Engineer: The target is a thiamine-binding protein domain-containing protein from Nitrososphaerota, possibly just one domain of it: MNNLPIVDAEISIEPIGTSDTSMGKEVAAAYNAIRSIQNLKVTLTPMSTQIESDNLDDILQAIRIAHNSAKSSGVKRVISTIRIDERLDKPNTMEEKVQSVKAKVS

The starting antibody Fv is: VH: EVQLVQSGAEVKKPGESLKISCKGSGYEFTNHQIGWVRQMPGKGLEWMGIIFPLDGETRYSPSFQGQVTISADKSITTAYLQWSSLKASDTAMYYCARNGDEIPLAYWGQGTLVTVSS VL: DIVMTQTPLSSPVTLGQPASISCRSSQSLLSATGRNFLSWLQQRPGQPPRLLIYDASNRASGVPDRFSGSGAGTDFTLKISRVEAEDVGVYYCMQVRRYPNTFGGGTKVEIK

Co-folded model of the target and the binder:
């Protein structure tokens, strides 16, 4: 087990004001903008972009960058839904959280 | 092709200001951070700081906080390292370097030699 | 700050023979996600640094397979299996786990 604090976050970006029914361009822009930030693990999922770090400040930087990258031509509003999860008594990675649930499924 | 092209060598006197540049090309400039690294004559490498070109946020090594200013102009895809008042001890080679995808400091500029005569 | 210590300071090597460079960090570079945030750079005489190895063991694009990295946590090694003339230069380890990023003091590889 790693002894470092772990901060997980989930970022869901909804650009408003485009005529395109796909949000792929804005989601791709956000993902591209944050995946070069050091000390992050970035995972793209169907519903969100998940990020993990051992430093809250890096998570917040990633959130700022991701939201700002979604501001493209034709977008009138950007809505971002953010969830930040940090367990203070027993740090878990996102992978460990999934494995813990799977071990209890019967 | 990713390229970082730095401005030419500088010869300055103590007390003068200086702004050196690092122009990035071959990639989307705002997707990647630019760091600055100092190498004093005959010495090793020292990380000075980094800039996030998308929003202009910077992080500095404590040794360089308040000593230099890192900035970027995304309209011309250029990062800058700036001194308001040079010292002889600022004589060094200065490199810019770009983060890759999950690989920090993956691409390096050719360097800018700054000579400050006392 | 994370202090990086390299040994040896100088490594004179006969052409075609192996070289080995050690790097130790004052704090673990292993992240909670299982990555070791340690890079190796090569600086040939008169040239800028060049990335050789990232994540302790992954060769960067275009780096010959005679270069290999190993180690985890606080102890890392760069090996050159058969030193060639073009491998002369200074090699640096660099931690990219935390700001400020920090470098080892360098190891000069030279042909004897």
């Amino acid at each position: 087990m790693n002894n470092l604090p772990i901060v997980d976050a989930e970022i869901s970006i909804e650009p408003i004001g485009t005529s395109d029914t796909s949000m792929g361009k804005e989601v791709a822009a956000a993902y591209n903008a944050i995946r070069s930030i050091q000390n992050l693990k970035v995972t793209l999922t169907p519903m969100s972009t998940q990020i993990e770090s051992d430093n809250l400040d890096d998570i917040l930087q990633a959130i700022r960058i991701a939201h700002n990258s979604a501001k493209s031509s034709g977008v009138k509003r950007v809505i971002s839904t953010i969830r930040i999860d940090e367990r203070l008594d027993k740090p878990n990675t996102m992978e460990e959280k999934v494995q813990s649930v799977k071990a209890k499924v019967s | 092709e990713v390229q970082l092209v730095q401005s030419g060598a500088e010869v300055k006197k103590p007390g003068e200001s200086l702004k050196i540049s690092c122009k990035g090309s071959g990639y989307e400039f705002t997707n990647h951070q630019i760091g600055w690294v100092r190498q004093m004559p005959g010495k090793g490498l020292e990380w000075m700081g980094i800039i996030f070109p998308l929003d202009g946020e910077t992080r500095y090594s404590p040794s360089f906080q308040g000593q230099v200013t890192i900035s970027a102009d995304k309209s011309i895809t250029t990062a800058y390292l700036q001194w308001s008042s040079l010292k002889a001890s600022d004589t060094a080679m200065y490199y810019c370097a770009r983060n890759g995808d999950e690989i920090p400091l993956a691409y390096w500029g050719q360097g800018t030699l700054v000579t400050v005569s006392s | 700050d994370i202090v990086m210590t390299q040994t040896p300071l100088s490594s004179p090597v006969t052409l075609g023979q192996p070289a080995s460079i050690s790097c130790r960090s004052s704090q673990s570079l292993l992240s909670a996600t299982g990555r070791n945030f340690l890079s190796w750079l090569q600086q040939r005489p008169g040239q800028p640094p060049r990335l050789l190895i990232y994540d302790a063991s992954n060769r960067a694009s275009g780096v010959p397979d005679r270069f290999s990295g190993s180690g985890a946590g606080t102890d890392f090694t760069l090996k050159i299996s058969r030193v060639e003339a073009e491998d002369v230069g200074v090699y640096y380890c660099m931690q990219v786990r935390r700001y400020p990023n920090t470098f080892g003091g360098g190891t000069k590889v030279e042909i004897k």

Where do they meet?

Analyst: VH covers the helical faces around Arg35 and Ile65. Both chains meet the loop from Ser36 to Asn39, and VL reaches Ile6, Glu52 and Asp54. All structures and binding effects here come from computation rather than measurement. Numbering is sequential along each chain; antibody residues are labelled VH or VL, and the rest are the target's.

Engineer: The first trial pairs VH E102D with VL F37L. VH Glu102 makes a backbone-to-backbone hydrogen bond with Arg35, and VL Phe37 rests against Asn39. What happens?

Analyst: The pair ranks far lower than the start, which remains the parent sequence, our running best. No reliable pose emerges to explain why.

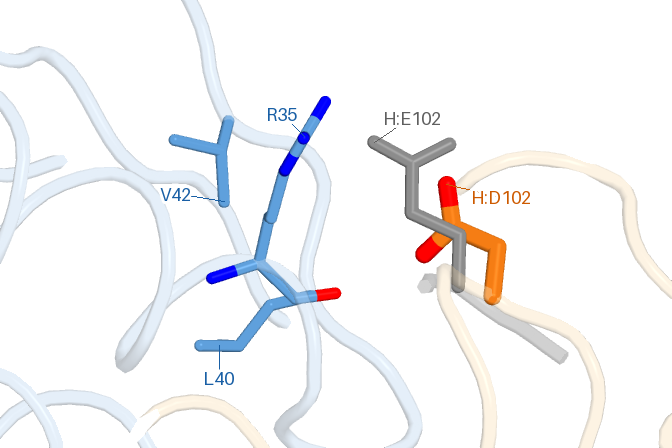
VH E102D near Arg35 and Leu40, with the old side chain gray, the new one orange and target residues blue. Only one of the repeated predictions is pictured each time, with dashes for its possible hydrogen bonds; some don't hold up in repeat predictions, and the text doesn't count them.

Engineer: What about VH D55H with VL F37N? VH Asp55 grazes Gln61, Arg64, Ile65 and Asn68, while VL Phe37 meets Asn39.

Analyst: They are predicted to weaken binding. The pose is too uncertain to implicate either one.

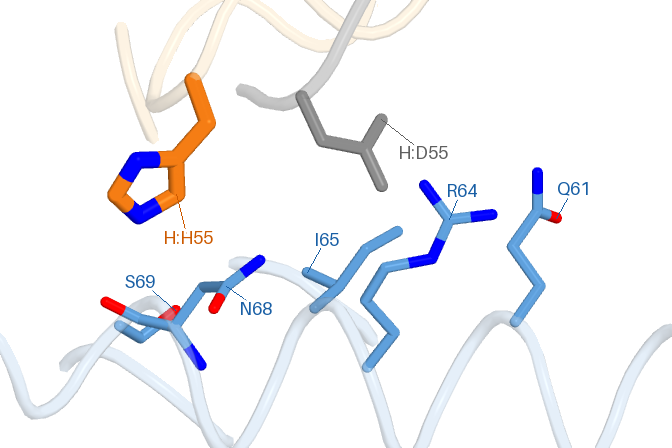
VH D55H beside Arg64, Ile65 and Asn68.

Engineer: And VL A32L with VL Y99F? The alanine touches Ile6 and the tyrosine lies against Gln38.

Analyst: That is expected to be a much weaker binder. Its contacts cannot be placed reliably, so the cause stays open.

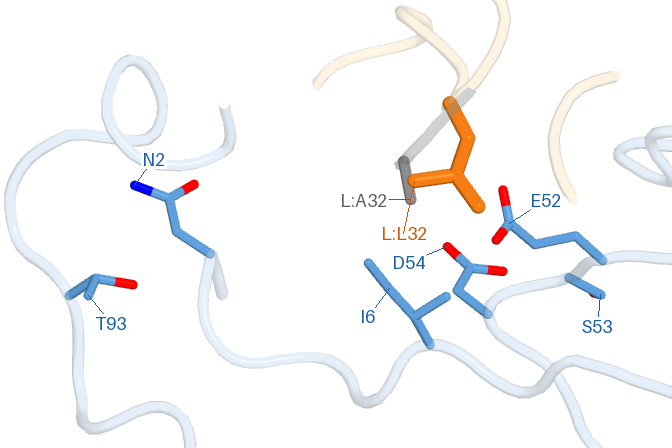
VL A32L near Ile6, Glu52 and Asp54.

Engineer: Next come VH F52Y and VL F37L. VH Phe52 sits against Ile37, Gln61 and Ile65, and VL Phe37 against Asn39.

Analyst: This ranks lower, again without a dependable structure to interpret.

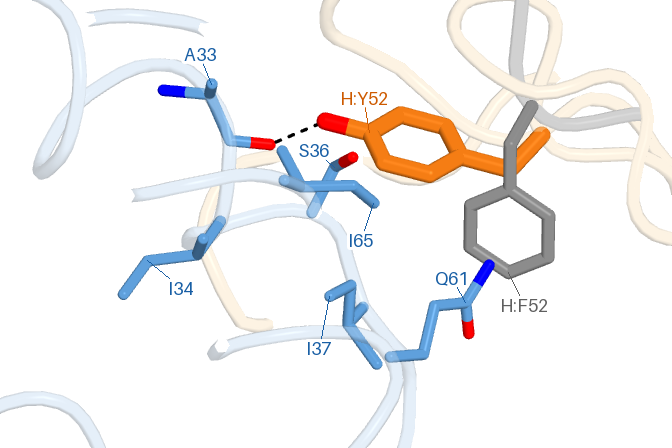
VH F52Y among Ile37, Gln61 and Ile65.

Engineer: What does VH F52H do alone, among those same three neighbours?

Analyst: It is predicted to strengthen binding and enters the parent sequence. Histidine keeps the Ile37 and Ile65 contacts and hydrogen-bonds to the Ala33 backbone. Nearby, VH Gln33 now bonds to Ser36 through its backbone, and VH Glu57 trades its Gln61 hydrogen bond for packing. A compact polar ring probably suits this mix of hydrophobic side chains and accessible backbone.

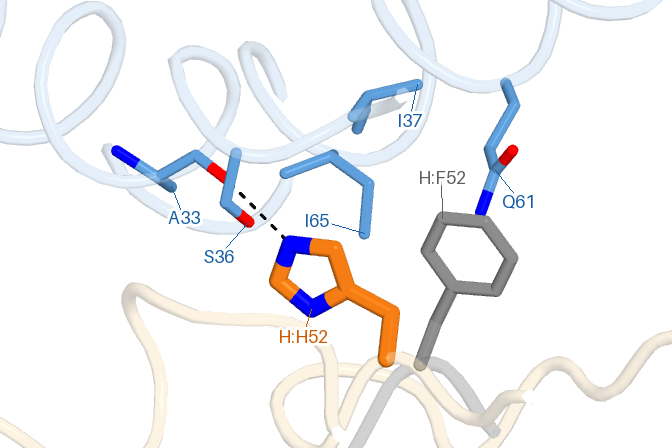
VH F52H with Ala33, Ile37 and Ile65.

Engineer: From there, how about VH H52Y with VL T33Q? The histidine has those contacts, and the threonine touches Lys41, Glu52 and Thr93.

Analyst: The combination is predicted to be very damaging. Yet tyrosine retains the Ala33 bond and both isoleucine contacts, and glutamine adds a hydrogen bond to Glu52. VH Asn31 loses Asn32 and VH Leu54 loses Ser69, so the larger residues may shift the fit, though neither can be singled out.

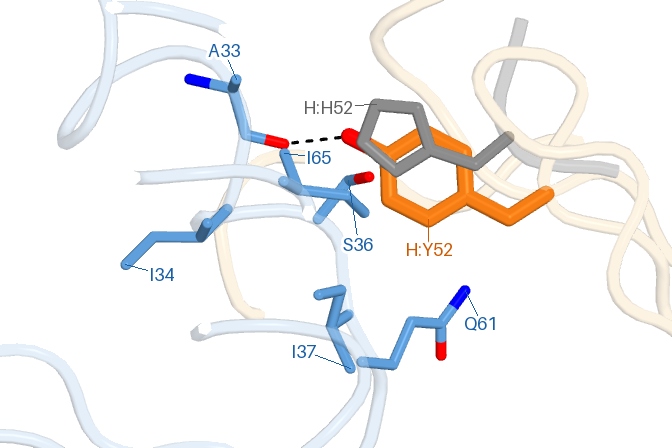
VH H52Y beside Ala33, Ile37 and Ile65.

Engineer: VH His32 leans on Ser36. What about VH H32F?

Analyst: It is predicted to be tolerated, ranking about level, and is not carried forward. Phenylalanine also touches Ser36, suggesting either ring serves.

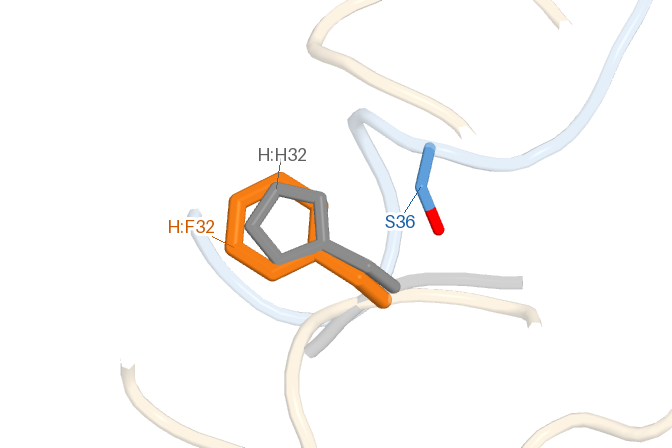
VH H32F next to Ser36.

Engineer: And VH N31I? The asparagine contacts Asn32, and its backbone bonds to Ser36.

Analyst: It ranks lower. Isoleucine keeps both interactions and reaches Ala33, but VH His32 loses Ser36. A branched hydrophobic residue may sit awkwardly at this polar edge.

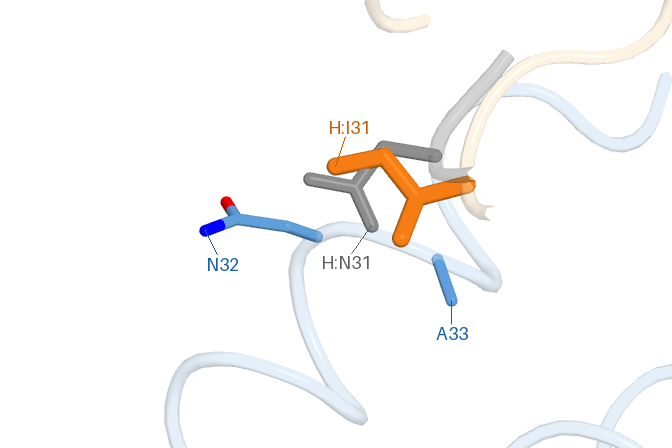
VH N31I beside Asn32 and Ala33.

Engineer: Take VH H52Y with VH D101P. The histidine engages Ala33, Ile37 and Ile65; the aspartate lies against Arg35 in a salt bridge.

Analyst: Together they are predicted to weaken binding greatly. There is no trustworthy pose from which to apportion the loss.

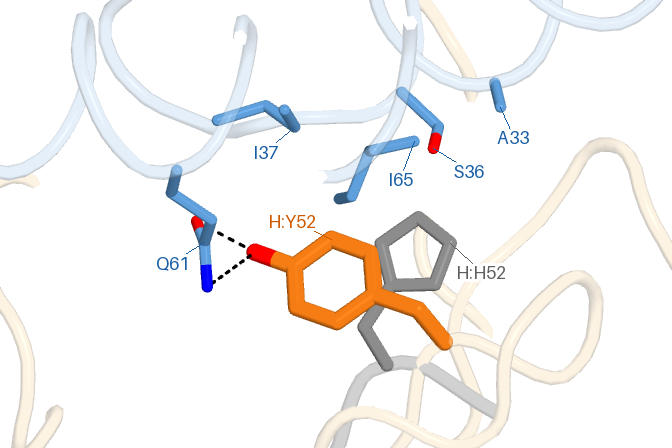
VH H52Y near Ala33, Ser36 and Ile65.

Engineer: How do VH L54I and VL R97K fare? The leucine touches Ile65, Asn68 and Ser69, and the arginine pairs with Asp54.

Analyst: This is expected to be a weaker binder. Lysine preserves the salt bridge, while isoleucine loses Asn68. Branching nearer the backbone may fit the helix less well, but the lysine could contribute too.

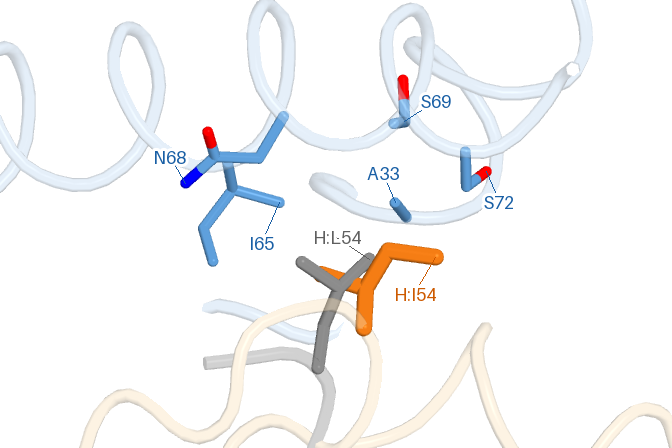
VH L54I with Ile65, Asn68 and Ser69.

Engineer: What about VH G100I with VL A32M? The glycine skims Arg35 and Ser36, and the alanine meets Ile6.

Analyst: They rank lower. Methionine spreads across Ile6, Glu52, Ser53 and Asp54, but isoleucine finds no lasting contact and VH His32 loses Ser36. Added bulk may disturb either loop.

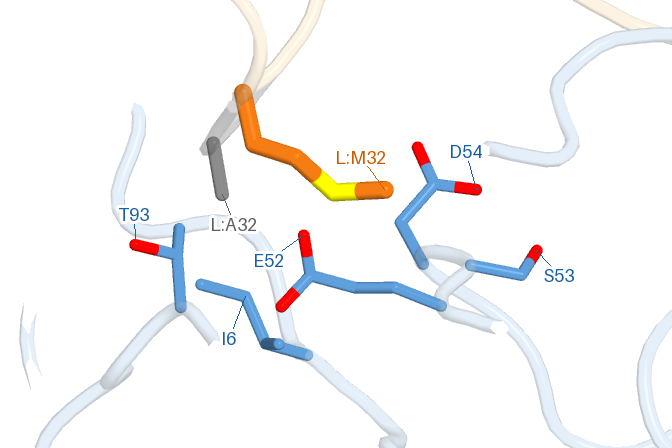
VL A32M near Ile6, Glu52, Ser53 and Asp54.

Engineer: Next is VH D101P with VL T33I. The aspartate salt-bridges Arg35; the threonine touches Lys41, Glu52 and Thr93.

Analyst: The pair is predicted to be advantageous, and both join the parent sequence. Proline rests against Arg35 while VH Glu102 takes over the salt bridge. Isoleucine keeps Lys41 and Glu52, and VL Arg35 gains a hydrogen bond to the Leu40 backbone. VH His32 loses Ser36 here too, so that contact seems dispensable. Proline may steady its loop and isoleucine may suit the hydrocarbon stems of those charged residues, but their contributions are not separated.

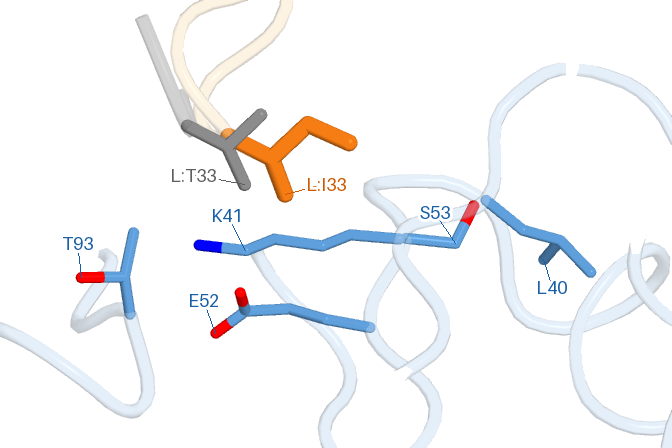
VL T33I beside Leu40, Lys41 and Glu52.

Engineer: VL Ala32 still touches Ile6. What does VL A32G do?

Analyst: It ranks about the same, leaving the parent sequence unchanged. The glycine backbone bonds to Asn2 and Asp54, and VL Ile33 gains Leu40 and Ser53, but VH Glu102 loses its salt bridge. These changes may cancel.

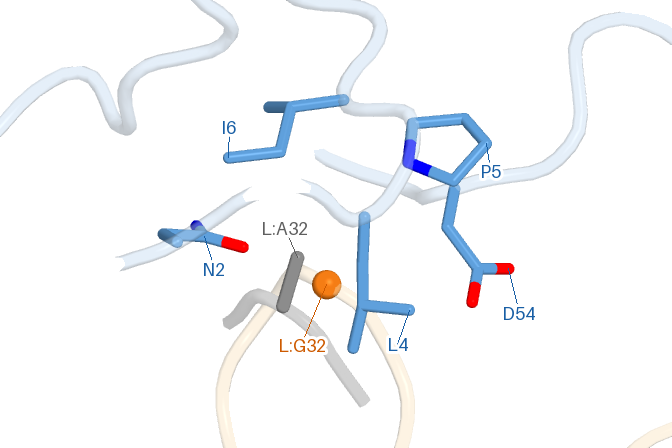
VL A32G near Asn2, Ile6 and Asp54.

Engineer: And VL S31K? The serine only brushes Asn39 and Asp54.

Analyst: It is predicted to weaken binding, although lysine salt-bridges Asp54 and bonds to the Asn39 backbone. VL Ala32 loses Ile6, VL Ile33 loses Glu52 and VH Leu54 loses Asn68. Accommodating the long side chain probably costs more than it returns.

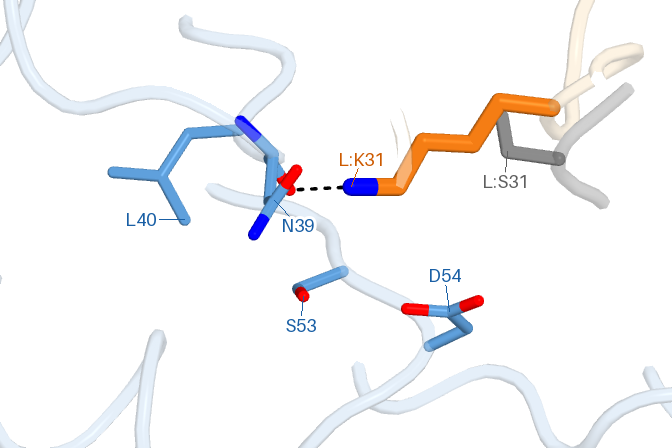
VL S31K with Asn39, Ser53 and Asp54.

Engineer: What about VH E102D alone? The glutamate now holds Arg35 by both a backbone hydrogen bond and a salt bridge.

Analyst: The replacement is predicted to be tolerated, with little change, and is not kept. Aspartate makes both interactions, so the shorter acid apparently reaches far enough.

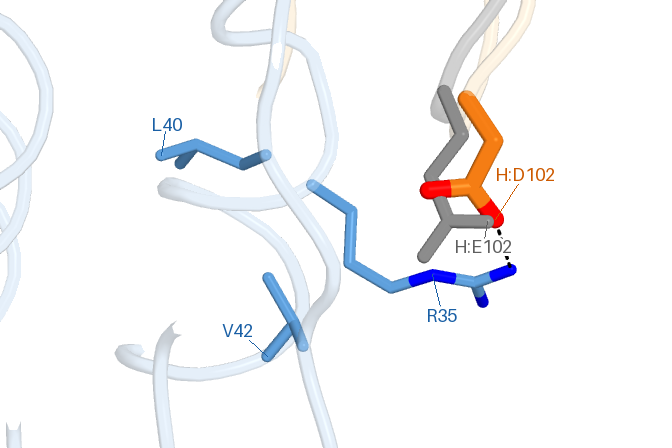
VH E102D beside Arg35, Leu40 and Val42.

Engineer: How does the reversion VH H52F fare? The histidine bonds to the Ala33 backbone and touches Ala33, Ile37 and Ile65.

Analyst: It ranks far lower. Phenylalanine contacts Ile37, Gln61 and Ile65 but cannot make that bond, and VH Pro101 loses Arg35. This supports a preference for histidine's small, hydrogen-bonding ring.

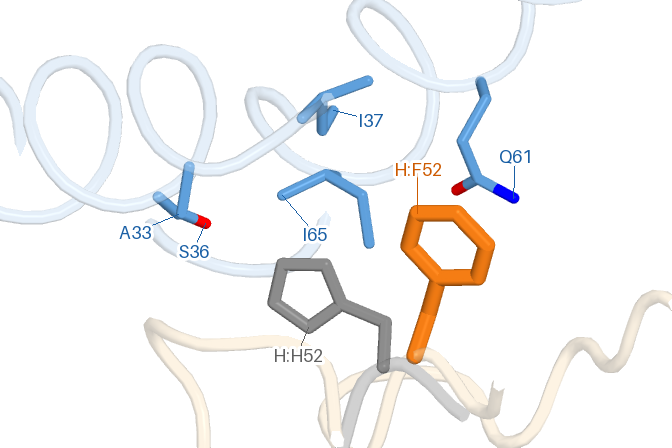
VH H52F among Ala33, Ile37, Gln61 and Ile65.

Engineer: Suppose VL A32G comes with VL F37L. The old residues touch Ile6 and Asn39, respectively.

Analyst: This is expected to be a stronger binder and becomes the parent sequence. The glycine backbone bonds to Asp54, and leucine keeps Asn39. VL Ser31 gains a hydrogen bond to Asn39 and VL Ile33 adds Asn39 and Leu40, though VL Arg35 loses its Leu40 bond. The smaller residues may let the loop settle closer. Glycine alone is neutral, so leucine appears to help in this setting, despite belonging to two earlier losing pairs.

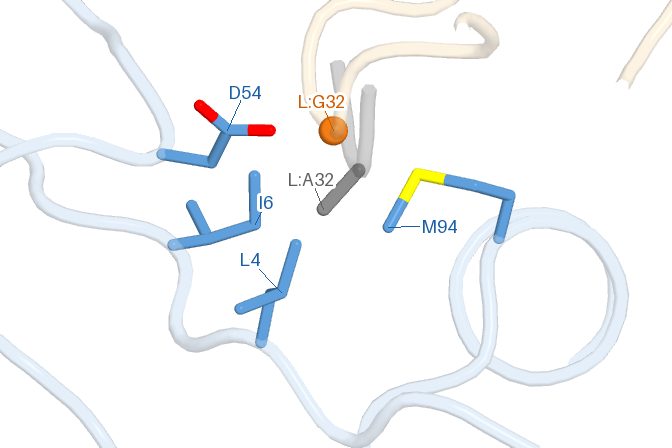
VL A32G near Leu4, Ile6 and Asp54.

Engineer: And VH Q33T with VL S31T? The glutamine touches Ile37 and bonds to Ser36 through its backbone; the serine bonds to Asn39.

Analyst: They are predicted to be very damaging. Both threonines make only glancing contact, VH Glu102 loses its backbone bond to Arg35, and packing on Ser36 and Asn39 thins. Branching near the backbone may unsettle either loop.

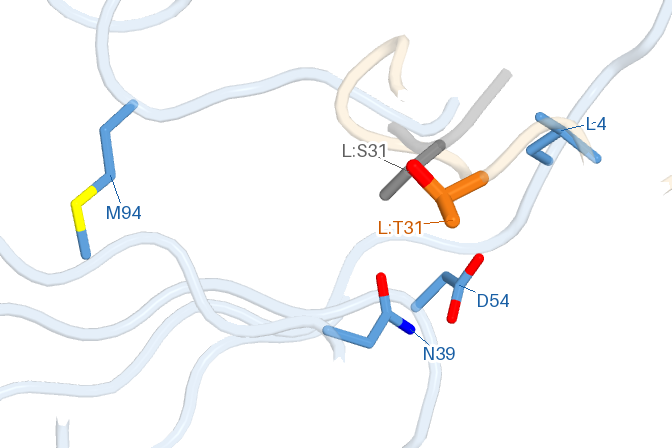
VL S31T beside Leu4, Asn39 and Asp54.

Engineer: Which design ranks highest overall?

Analyst: The one carrying VH F52H and D101P with VL A32G, T33I and F37L. It ranks far higher than the start, and its interface is predicted with confidence: VH: EVQLVQSGAEVKKPGESLKISCKGSGYEFTNHQIGWVRQMPGKGLEWMGIIHPLDGETRYSPSFQGQVTISADKSITTAYLQWSSLKASDTAMYYCARNGPEIPLAYWGQGTLVTVSS VL: DIVMTQTPLSSPVTLGQPASISCRSSQSLLSGIGRNLLSWLQQRPGQPPRLLIYDASNRASGVPDRFSGSGAGTDFTLKISRVEAEDVGVYYCMQVRRYPNTFGGGTKVEIK

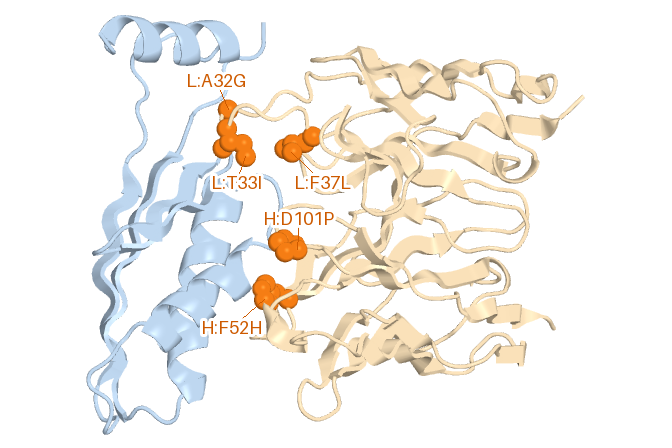
The final complex, with the target pale blue, the binder pale orange and side chains that differ from the start as orange spheres.

Engineer: So what does this target want from a binder?

Analyst: The predictions most clearly favor histidine at VH 52, bonding to the Ala33 backbone beside Ile65. Phenylalanine ranks lower, as does every pair containing tyrosine there. Along that helix, they favor a design with VH Leu54 for packing, VH Asp55 bonding to Asn68 and VH Glu57 pairing with Arg64.

The stretch from Arg35 to Asn39 is held largely by hydrogen bonds, many involving backbone. VH Asn31, Gln33 and Asn99 engage Ser36, while VL Val96, Tyr99 and Asn101 surround Gln38. VH Pro101 lies against Arg35, and either acid serves at VH 102.

Around Asn39 and Asp54, the favored combination is small residues at VL 31 and 32, aliphatic ones at VL 33 and 37, and positive charges from VL Arg97 and Arg98. The predictions discourage isoleucine at VH 31, lysine at VL 31 and, on evidence from pairs only, bulk at VL 32 or threonine at VH 33 and VL 31. Extra contacts from a larger side chain seem of little use when its neighbours lose theirs.